The target is the chaperone-modulator protein CbpM from Providencia: MEQFAPLTIVDFCVHTGLIEDELYEIVGLGIVQPIEMNNQWLFDEQSIIIVKRAVRLYHELEIDWPGIAMAINLLDQNEILRRENEILRLQLGRFID

The starting antibody Fv, numbered sequentially along its heavy (H:) and light (L:) chains, is: VH: QVQLQQSGAELVKPGASVKISCKASGVDFTSHFLNWVKQRPGKGLEWIGQITPSSGHTNYNGKFKGKATLTADKSSSTAYMQLSSLSSEDSAVYFCARRLRSGSGGLKDYWGQGTSVTVSS VL: DIQMTQTTSSLSASLGDRVTISCRASQDIDDFLNWYQQKPDGTVKLLIYYADRLQSGVPSRFSGSGSGTDYSLTISNLEQEDIATYFCQQDFQLTLTFGGGTKLEIK

A model of the two together, with the target as the first chain:
Amino acid sequence: MEQFAPLTIVDFCVHTGLIEDELYEIVGLGIVQPIEMNNQWLFDEQSIIIVKRAVRLYHELEIDWPGIAMAINLLDQNEILRRENEILRLQLGRFID
Amino acid sequence: QVQLQQSGAELVKPGASVKISCKASGVDFTSHFLNWVKQRPGKGLEWIGQITPSSGHTNYNGKFKGKATLTADKSSSTAYMQLSSLSSEDSAVYFCARRLRSGSGGLKDYWGQGTSVTVSS
Amino acid sequence: DIQMTQTTSSLSASLGDRVTISCRASQDIDDFLNWYQQKPDGTVKLLIYYADRLQSGVPSRFSGSGSGTDYSLTISNLEQEDIATYFCQQDFQLTLTFGGGTKLEIK
């Protein structure tokens, strides 16, 4: 399997469709976290997937980037809670039987 | 209008190499990325890999690593794919396709006309 | 790699018919599903991206639907120019994969 080399800001914007100002904003909002090396930002493959999903939501929901950041955080929290609930139900099933 | 012009059909012998070109016009060659796709007769489409011409950054389908080598020449707005150690399984039509992810969240794709490669003794 | 399956390899329909072509992904691809048309002369065009967004210049009789792993392309009011092979493609991952294609013929 080919190993993915990290992308600079310019290449990352080409792959995601962002302009640089938007990228700075969504990094500042915590939507994506770059790797900081030698005074530059690098982005891995996971960052591309995260940002492509965020860009899709941005255009479908038609809300601003701070709203998208909140929506992503709430969706992530919901998934964590859902998985914890499933684990707890399985643990309770051992005792109920 | 964006246009991708590919080089002409190739008839080659087993074990040889071939280099296919894909020239872009009507768009900034360095603001997009290019995909290469294989289609054998009567078969579906198979992604070979992609190149970002601005940086030369490439990603390959693992099946084609060592088989295909992607390059780009920004000064001529031309991308290249070299296929090595050709065998009968490499006989196919090969497409280049430009992809742009727009700032509006859209996707734009333009495909070249295809280049037929025939490997025969 | 994400496998894309189009179980119907060919389909015949009459002019004016409504036709639906199905595509299944081996995992949830979060609507990162594109539809392509390949005409008999070999030319390939993007029809639909993000599962249900029409590409500029594509007739409104084309529509896409679905989510998760199951997606469909619908052609209403079938026209002669719609003779083609239709491919689905995921771009959720950087390794792109295509369905096997569905060849559409008009009776």
């Amino acid at each position: 399997m080919e190993q993915f080399a990290p992308l600079t800001i310019v290449d990352f914007c080409v792959h995601t469709g962002l302009i640089e100002d938007e990228l700075y904003e969504i990094v500042g909002l915590g939507i994506v976290q770059p790797i900081e090396m030698n005074n530059q930002w690098l982005f891995d493959e996971q960052s591309i997937i995260i940002v492509k999903r965020a860009v899709r939501l941005y255009h479908e929901l038609e809300i601003d980037w701070p709203g998208i950041a909140m929506a992503i955080n709430l969706l992530d929290q919901n998934e964590i809670l859902r998985r914890e609930n499933e684990i707890l139900r399985l643990q309770l099933g051992r005792f109920i039987d | 209008q964006v246009q991708l012009q590919q080089s002409g059909a190739e008839l080659v012998k087993p074990g040889a190499s071939v280099k296919i070109s894909c020239k872009a016009s009507g768009v900034d060659f360095t603001s997009h990325f290019l995909n290469w796709v294989k289609q054998r007769p009567g078969k579906g489409l198979e992604w070979i890999g992609q190149i970002t011409p601005s940086s030369g950054h490439t990603n390959y389908n693992g099946k084609f690593k060592g088989k295909a080598t992607l390059t780009a020449d920004k000064s001529s707005s031309t991308a290249y794919m070299q296929l090595s150690s050709l065998s009968s399984e490499d006989s196919a039509v090969y497409f280049c396709a430009r992809r742009l992810r727009s700032g509006s969240g859209g996707l734009k794709d333009y495909w070249g006309q295809g280049t037929s490669v025939t490997v025969s003794s | 790699d994400i496998q894309m399956t189009q179980t119907t390899s060919s389909l015949s329909a009459s002019l004016g018919d409504r036709v639906t072509i199905s595509c299944r992904a081996s995992q949830d691809i979060d609507d990162f599903l594109n539809w392509y048309q390949q005409k008999p002369d070999g030319t390939v065009k993007l029809l639909i991206y993000y599962a249900d967004r029409l590409q500029s210049g594509v007739p409104s009789r084309f529509s896409g639907s679905g989510s998760g792993t199951d997606y469909s392309l619908t052609i209403s009011n079938l026209e002669q120019e719609d003779i083609a092979t239709y491919f689905c493609q995921q771009d959720f991952q950087l390794t792109l994969t295509f369905g096997g294609g569905t060849k559409l013929e008009i009776k």

Every structure, gain, loss and unchanged result here is computed rather than measured.

The first mutant is H:S54N+H:N59P+L:D31E. In CDR-H2, H:S54 grazes target D11 and H:N59 rests on target F4, while L:D31 in CDR-L1 pairs with target R56. Here's what the trio does: it leaves predicted affinity about unchanged, so the starting design remains the parent. Proline still meets F4, and glutamate preserves the salt bridge.

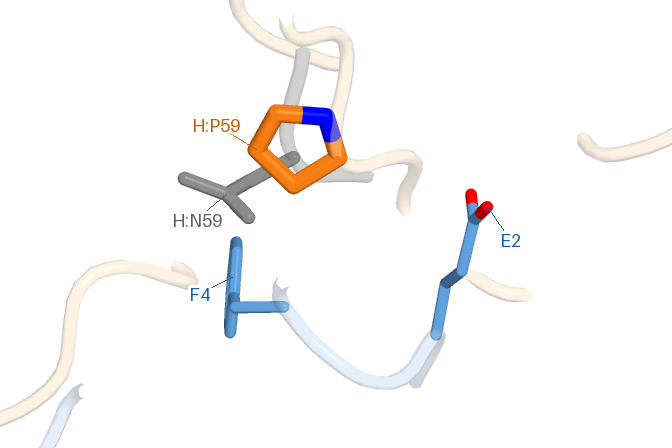
H:N59P near target E2 and F4, with the old side chain gray, the new one orange and target residues blue. Each close-up shows one of several predicted models, with close polar atoms joined by dashes; a bond that most other predictions lack is treated as absent in the text.

H:G103S alters a CDR-H3 glycine whose backbone hydrogen-bonds to target H59. Swap it in and the binder is predicted to bind much like the parent, which stays. Serine makes the same bond, which needs no side chain.

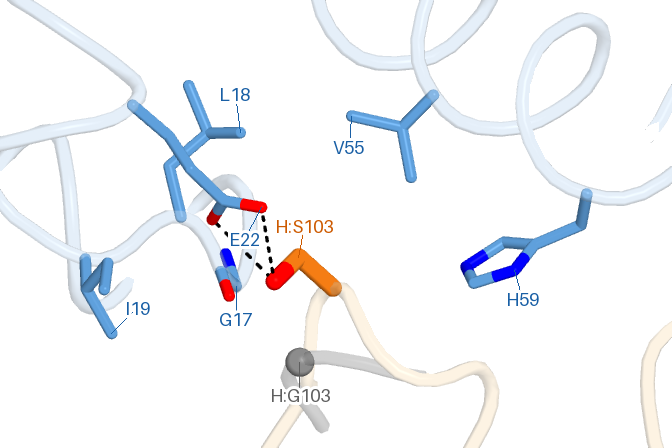
H:G103S with target G17, E22 and H59.

H:G103S+L:L94E+L:T95Y combines that serine with changes in CDR-L3, where L:L94 lies against target F4, E45 and I48, and L:T95 has no steady partner. Introduce these and you get a large predicted improvement, and a new parent. L:E94 keeps the packing, hydrogen-bonds to target H15 and the glutamate at 45 (the latter through backbone), and forms a salt bridge with K52; L:Y95 reaches target M1. Since the serine alone is neutral, the light-chain pair probably matters most, plausibly because a carboxylate satisfies polar neighbors that leucine cannot.

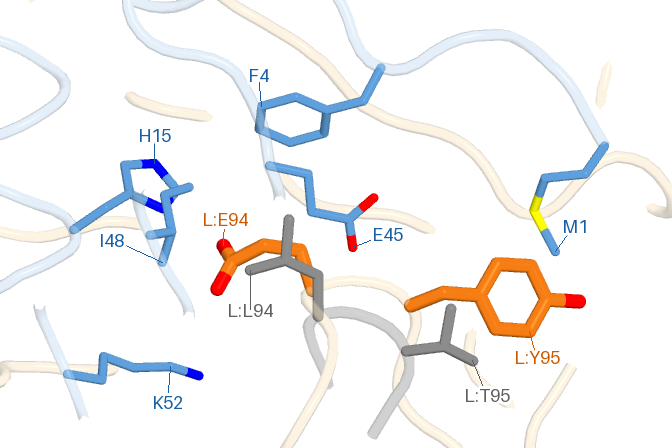
L:L94E+L:T95Y with target M1, H15, E45 and K52.

In H:F33Q+H:R101F+H:S103N, the CDR-H1 phenylalanine starts against target H15. H:R101 in CDR-H3 bonds to the H15 backbone and leans on T16 and K52, and H:S103 bonds to H59. With these substitutions in place, the modelled target is engaged worse than by the parent. H:Q33 adds a bond to H15, but H:F101 retains only T16 and H:N103 merely brushes H59, so the lost CDR-H3 bonds may be responsible.

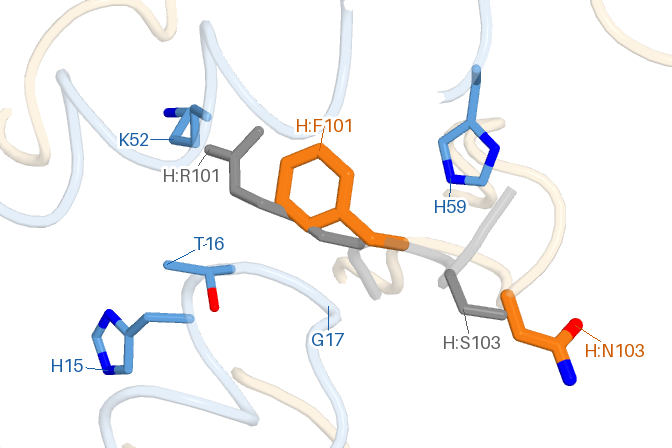
H:R101F+H:S103N with target H15, T16, K52 and H59.

H:R101S+L:D91S+L:F92M replaces the same arginine plus two CDR-L3 residues: L:D91, backbone-bonded to target K52, and L:F92, which covers target I49 and R53. Modeling suggests that the binder loses much of its affinity. No reliable pose emerges, so the blame cannot be apportioned.

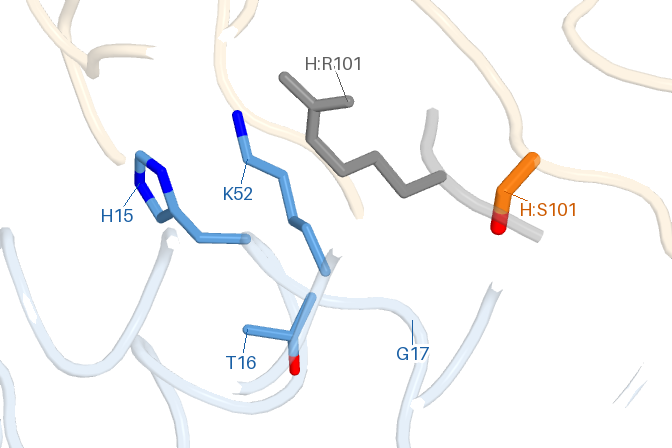
H:R101S laid onto the parent's pose, near target H15, T16 and K52.

In H:T30M+H:H57D, the CDR-H1 threonine only skims target V14, whereas the CDR-H2 histidine nestles against F4, A5 and L7 and bonds to the A5 backbone. The short version: far worse predicted binding. The mutant cannot be placed confidently, but I suspect that this largely nonpolar patch suits a ring better than a charge.

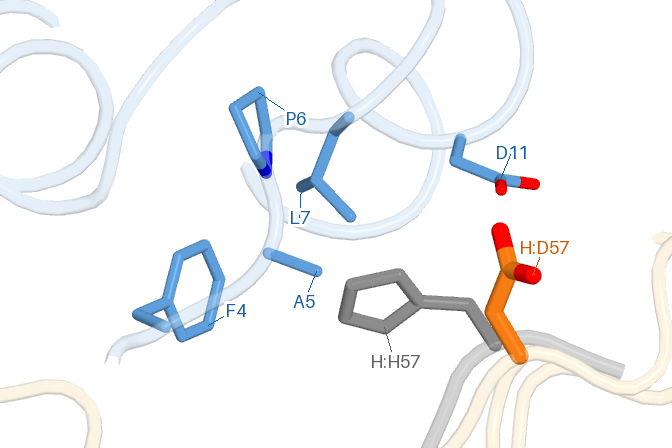
H:H57D laid onto the parent's pose, near target F4, A5 and L7.

H:N59L+L:Y95R changes the residues resting on target F4 and M1, respectively. Here's what the pair does: it raises predicted affinity, and this mutant becomes the parent. Leucine offers F4 a greasier partner, while L:R95 bonds to the target E2 backbone and forms a salt bridge with E45. Either could contribute, and together they apparently outweigh a lost bridge between L:D30 and target R56.

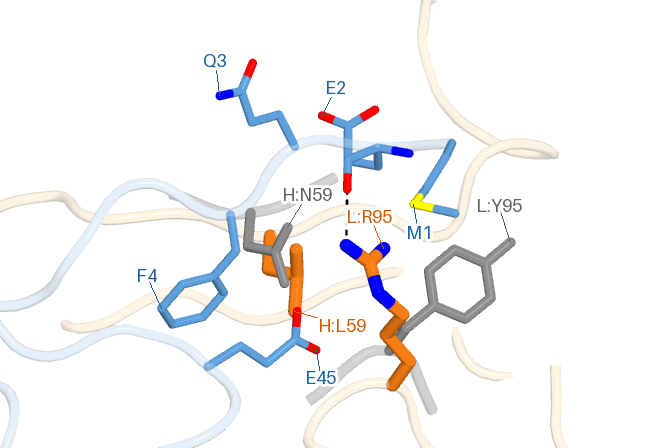
H:N59L+L:Y95R with target M1, E2, F4 and E45.

H:S104E+H:G105P alters two CDR-H3 residues that lightly touch target H59. Swap them in and the binder ends up far weaker in the prediction, without a dependable pose. Proline may forbid a backbone shape the loop needs, though the glutamate is not tested separately.

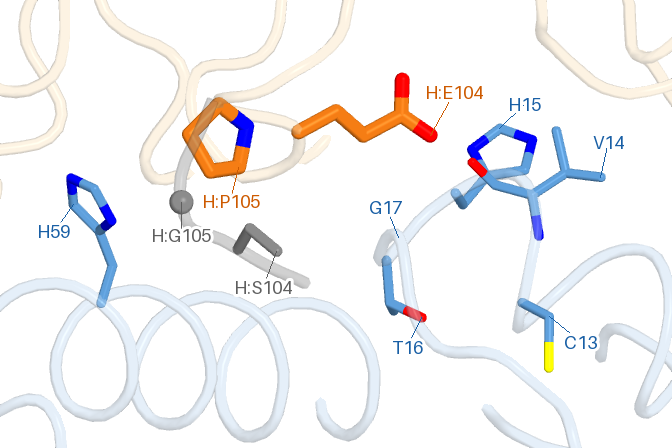
H:S104E+H:G105P laid onto the parent's pose, near target H15, G17 and H59.

H:T30I revisits the threonine beside target V14. Introduce it and you get essentially no shift in predicted binding, so the parent stands. Isoleucine is just as peripheral, which hints that H:H57D was the costlier half of the earlier pair.

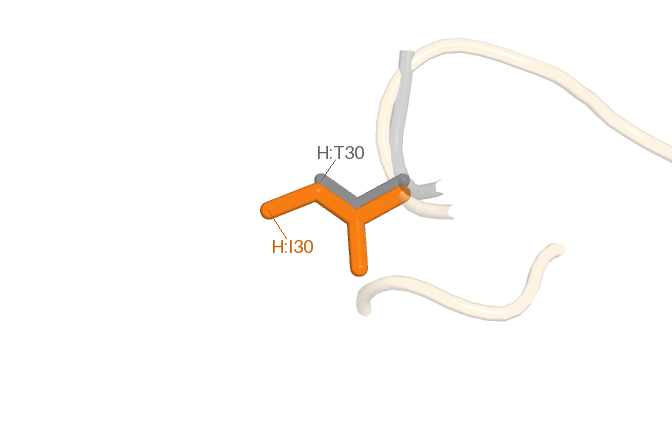
H:T30I, with no target residue close enough to draw.

L:F32Q removes a CDR-L1 ring lying across target K52, R53 and R56. With it in place, the target is predicted to be engaged better, and the substitution is carried forward. Glutamine bonds to the K52 backbone, and L:D30 regains its bridge to R56, although L:R53 loses its bridge to target E60. A polar amide seems to suit this charged stretch of helix.

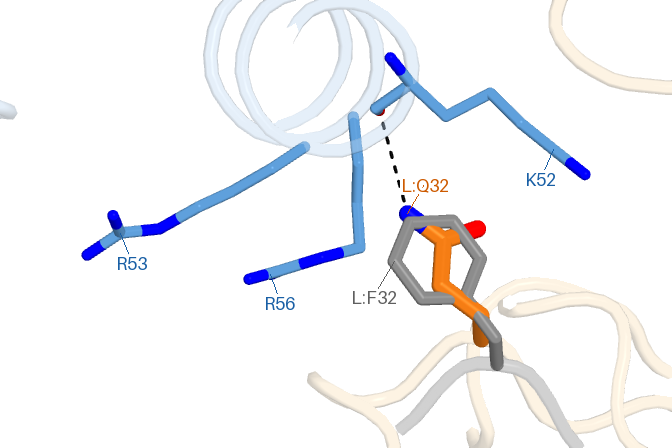
L:F32Q with target K52, R53 and R56.

H:T30S+L:Y49F changes the threonine near target V14 and a framework tyrosine that hydrogen-bonds to target H59. Modeling suggests that the binder roughly retains its affinity, and neither substitution is kept. Serine stays marginal and phenylalanine rests against H59, so the tyrosine hydroxyl looks dispensable.

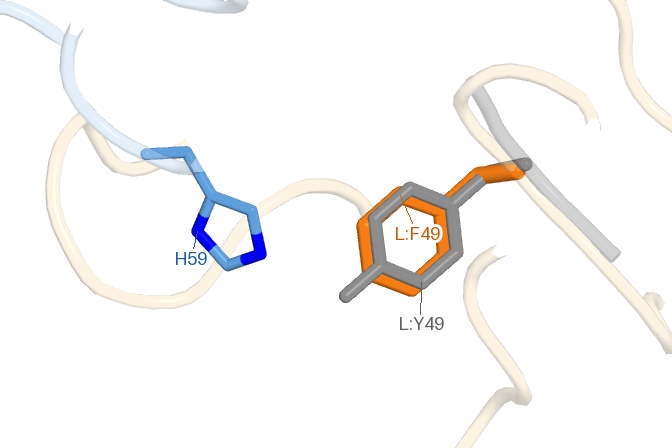
L:Y49F beside target H59.

H:G105S gives a side chain to the glycine grazing target H59. The short version: likely no change in computed binding, and the same parent. Serine makes equally faint contact.

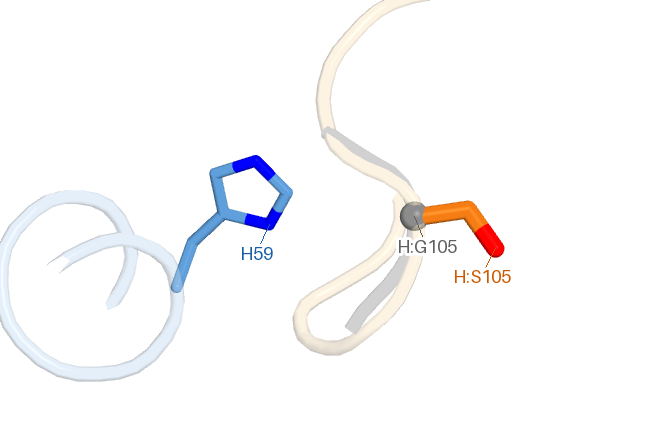
H:G105S beside target H59.

H:S104D+H:G105S also replaces H:S104, which in this parent has a backbone bond to target H59. Here's what that does: predicted affinity holds about level, and the parent is retained. Aspartate keeps the bond. Tolerance of an acid here points toward proline as the earlier problem.

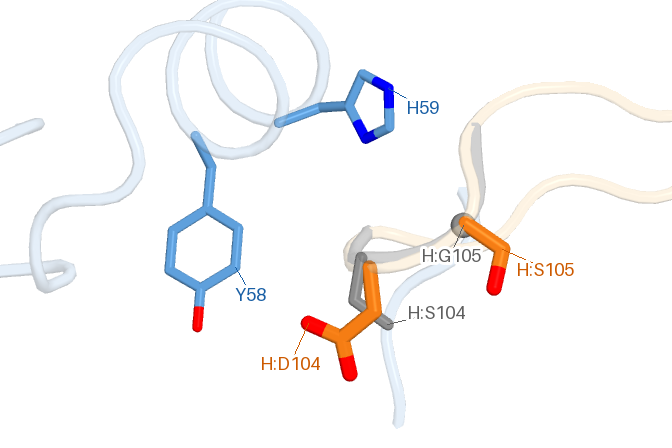
H:S104D+H:G105S with target Y58 and H59.

Next is H:S103V+L:D31T+L:D91Q. By now H:S103 bonds backbone to backbone with target G17, hydrogen-bonds to E22 and touches Y58, while the two aspartates bridge to target R56 and K52, respectively. Swap in all three and the binder ends up much weaker by prediction. Valine finds no steady partner, and L:T31 and L:Q91 offer hydrogen bonds without charge pairing. Any of these losses could contribute.

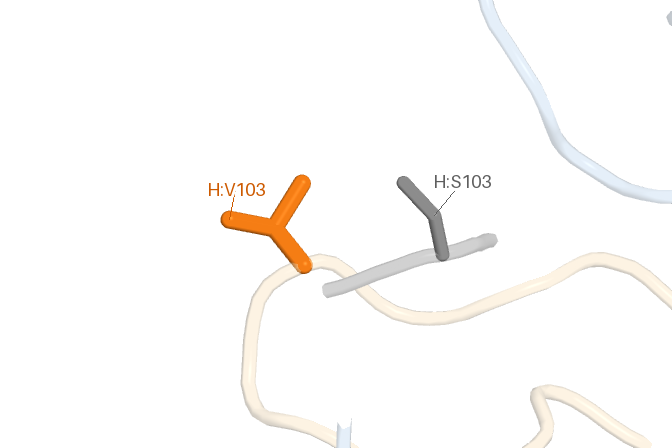
H:S103V, with the parent laid onto the new pose and no target residue close enough to draw.

L:R95L replaces the arginine holding target E45 and the E2 backbone. Introduce it and you get a steep decline in predicted binding. Leucine loses both interactions and scarcely reaches E45, and some heavy-chain contacts rearrange. This single substitution argues that arginine's charge and hydrogen bonding matter here.

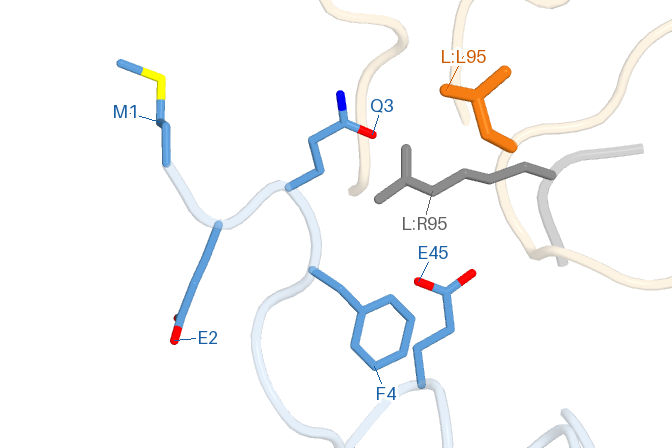
L:R95L with target E2, F4 and E45.

H:S102T+H:S103A changes a CDR-H3 serine skimming target G17 and V55, and its neighbor that engages G17, E22 and Y58. With both in place, modelled engagement is worse than the parent's. Threonine only grazes G17, and alanine makes a backbone bond to H59 instead. Losing the hydroxyl that can bond to E22 is a plausible cause, though not an isolated one.

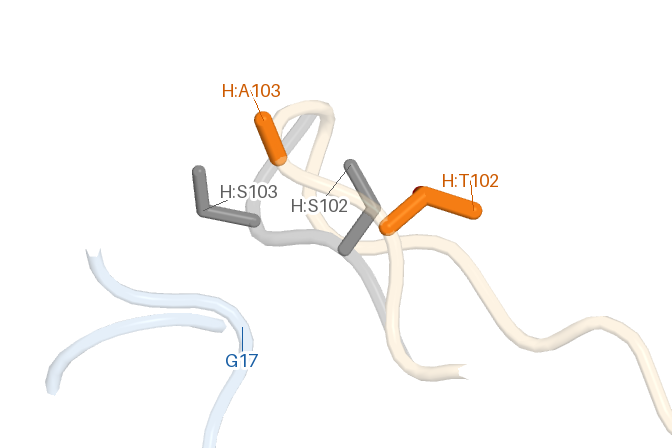
H:S102T+H:S103A near target G17, with the parent laid onto the new pose.

H:S103G+L:E94L+L:R95S removes that same serine, the glutamate linking target H15 and K52, and the arginine holding E2 and E45. Modeling suggests that the binder loses a great deal of affinity. There is no trustworthy pose to inspect, but stripping out several polar anchors would explain it.

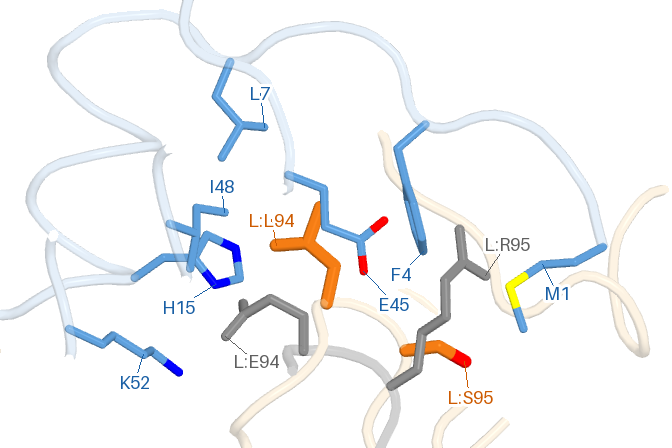
L:E94L+L:R95S laid onto the parent's pose, near target H15, E45 and K52.

The best design overall carries H:N59L+H:G103S+L:F32Q+L:L94E+L:T95R and is predicted to bind far better than the start: VH: QVQLQQSGAELVKPGASVKISCKASGVDFTSHFLNWVKQRPGKGLEWIGQITPSSGHTLYNGKFKGKATLTADKSSSTAYMQLSSLSSEDSAVYFCARRLRSSSGGLKDYWGQGTSVTVSS VL: DIQMTQTTSSLSASLGDRVTISCRASQDIDDQLNWYQQKPDGTVKLLIYYADRLQSGVPSRFSGSGSGTDYSLTISNLEQEDIATYFCQQDFQERLTFGGGTKLEIK

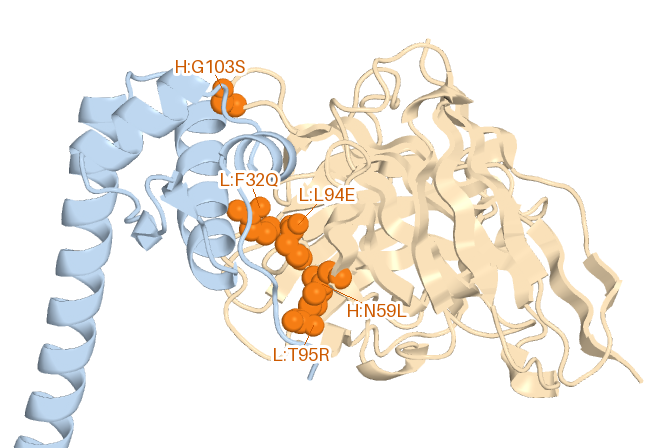
The final complex, with the target pale blue, the binder pale orange and the substituted side chains as orange spheres.

Against CbpM, the predictions favor matching charges on the light chain: glutamate at L:94 for target H15 and K52, arginine at L:95 for E45 and the E2 backbone, and acids at L:30, L:31 and L:91 facing R56 and K52. Glutamine is preferred to phenylalanine at L:32, which along with L:95 has support from a single substitution; the other preferences are inferred from combinations and contacts. On the heavy chain, they favor keeping H:F33 and H:R101 around target H15, H:H57 and H:L59 against F4, and a small hydroxyl at H:103 for E22. H:30, H:104, H:105 and L:49 accept modest changes without benefit. They disfavor leucine in place of the charged CDR-L3 anchors and, less certainly, an acid at H:57, replacement of H:R101 and proline at H:105.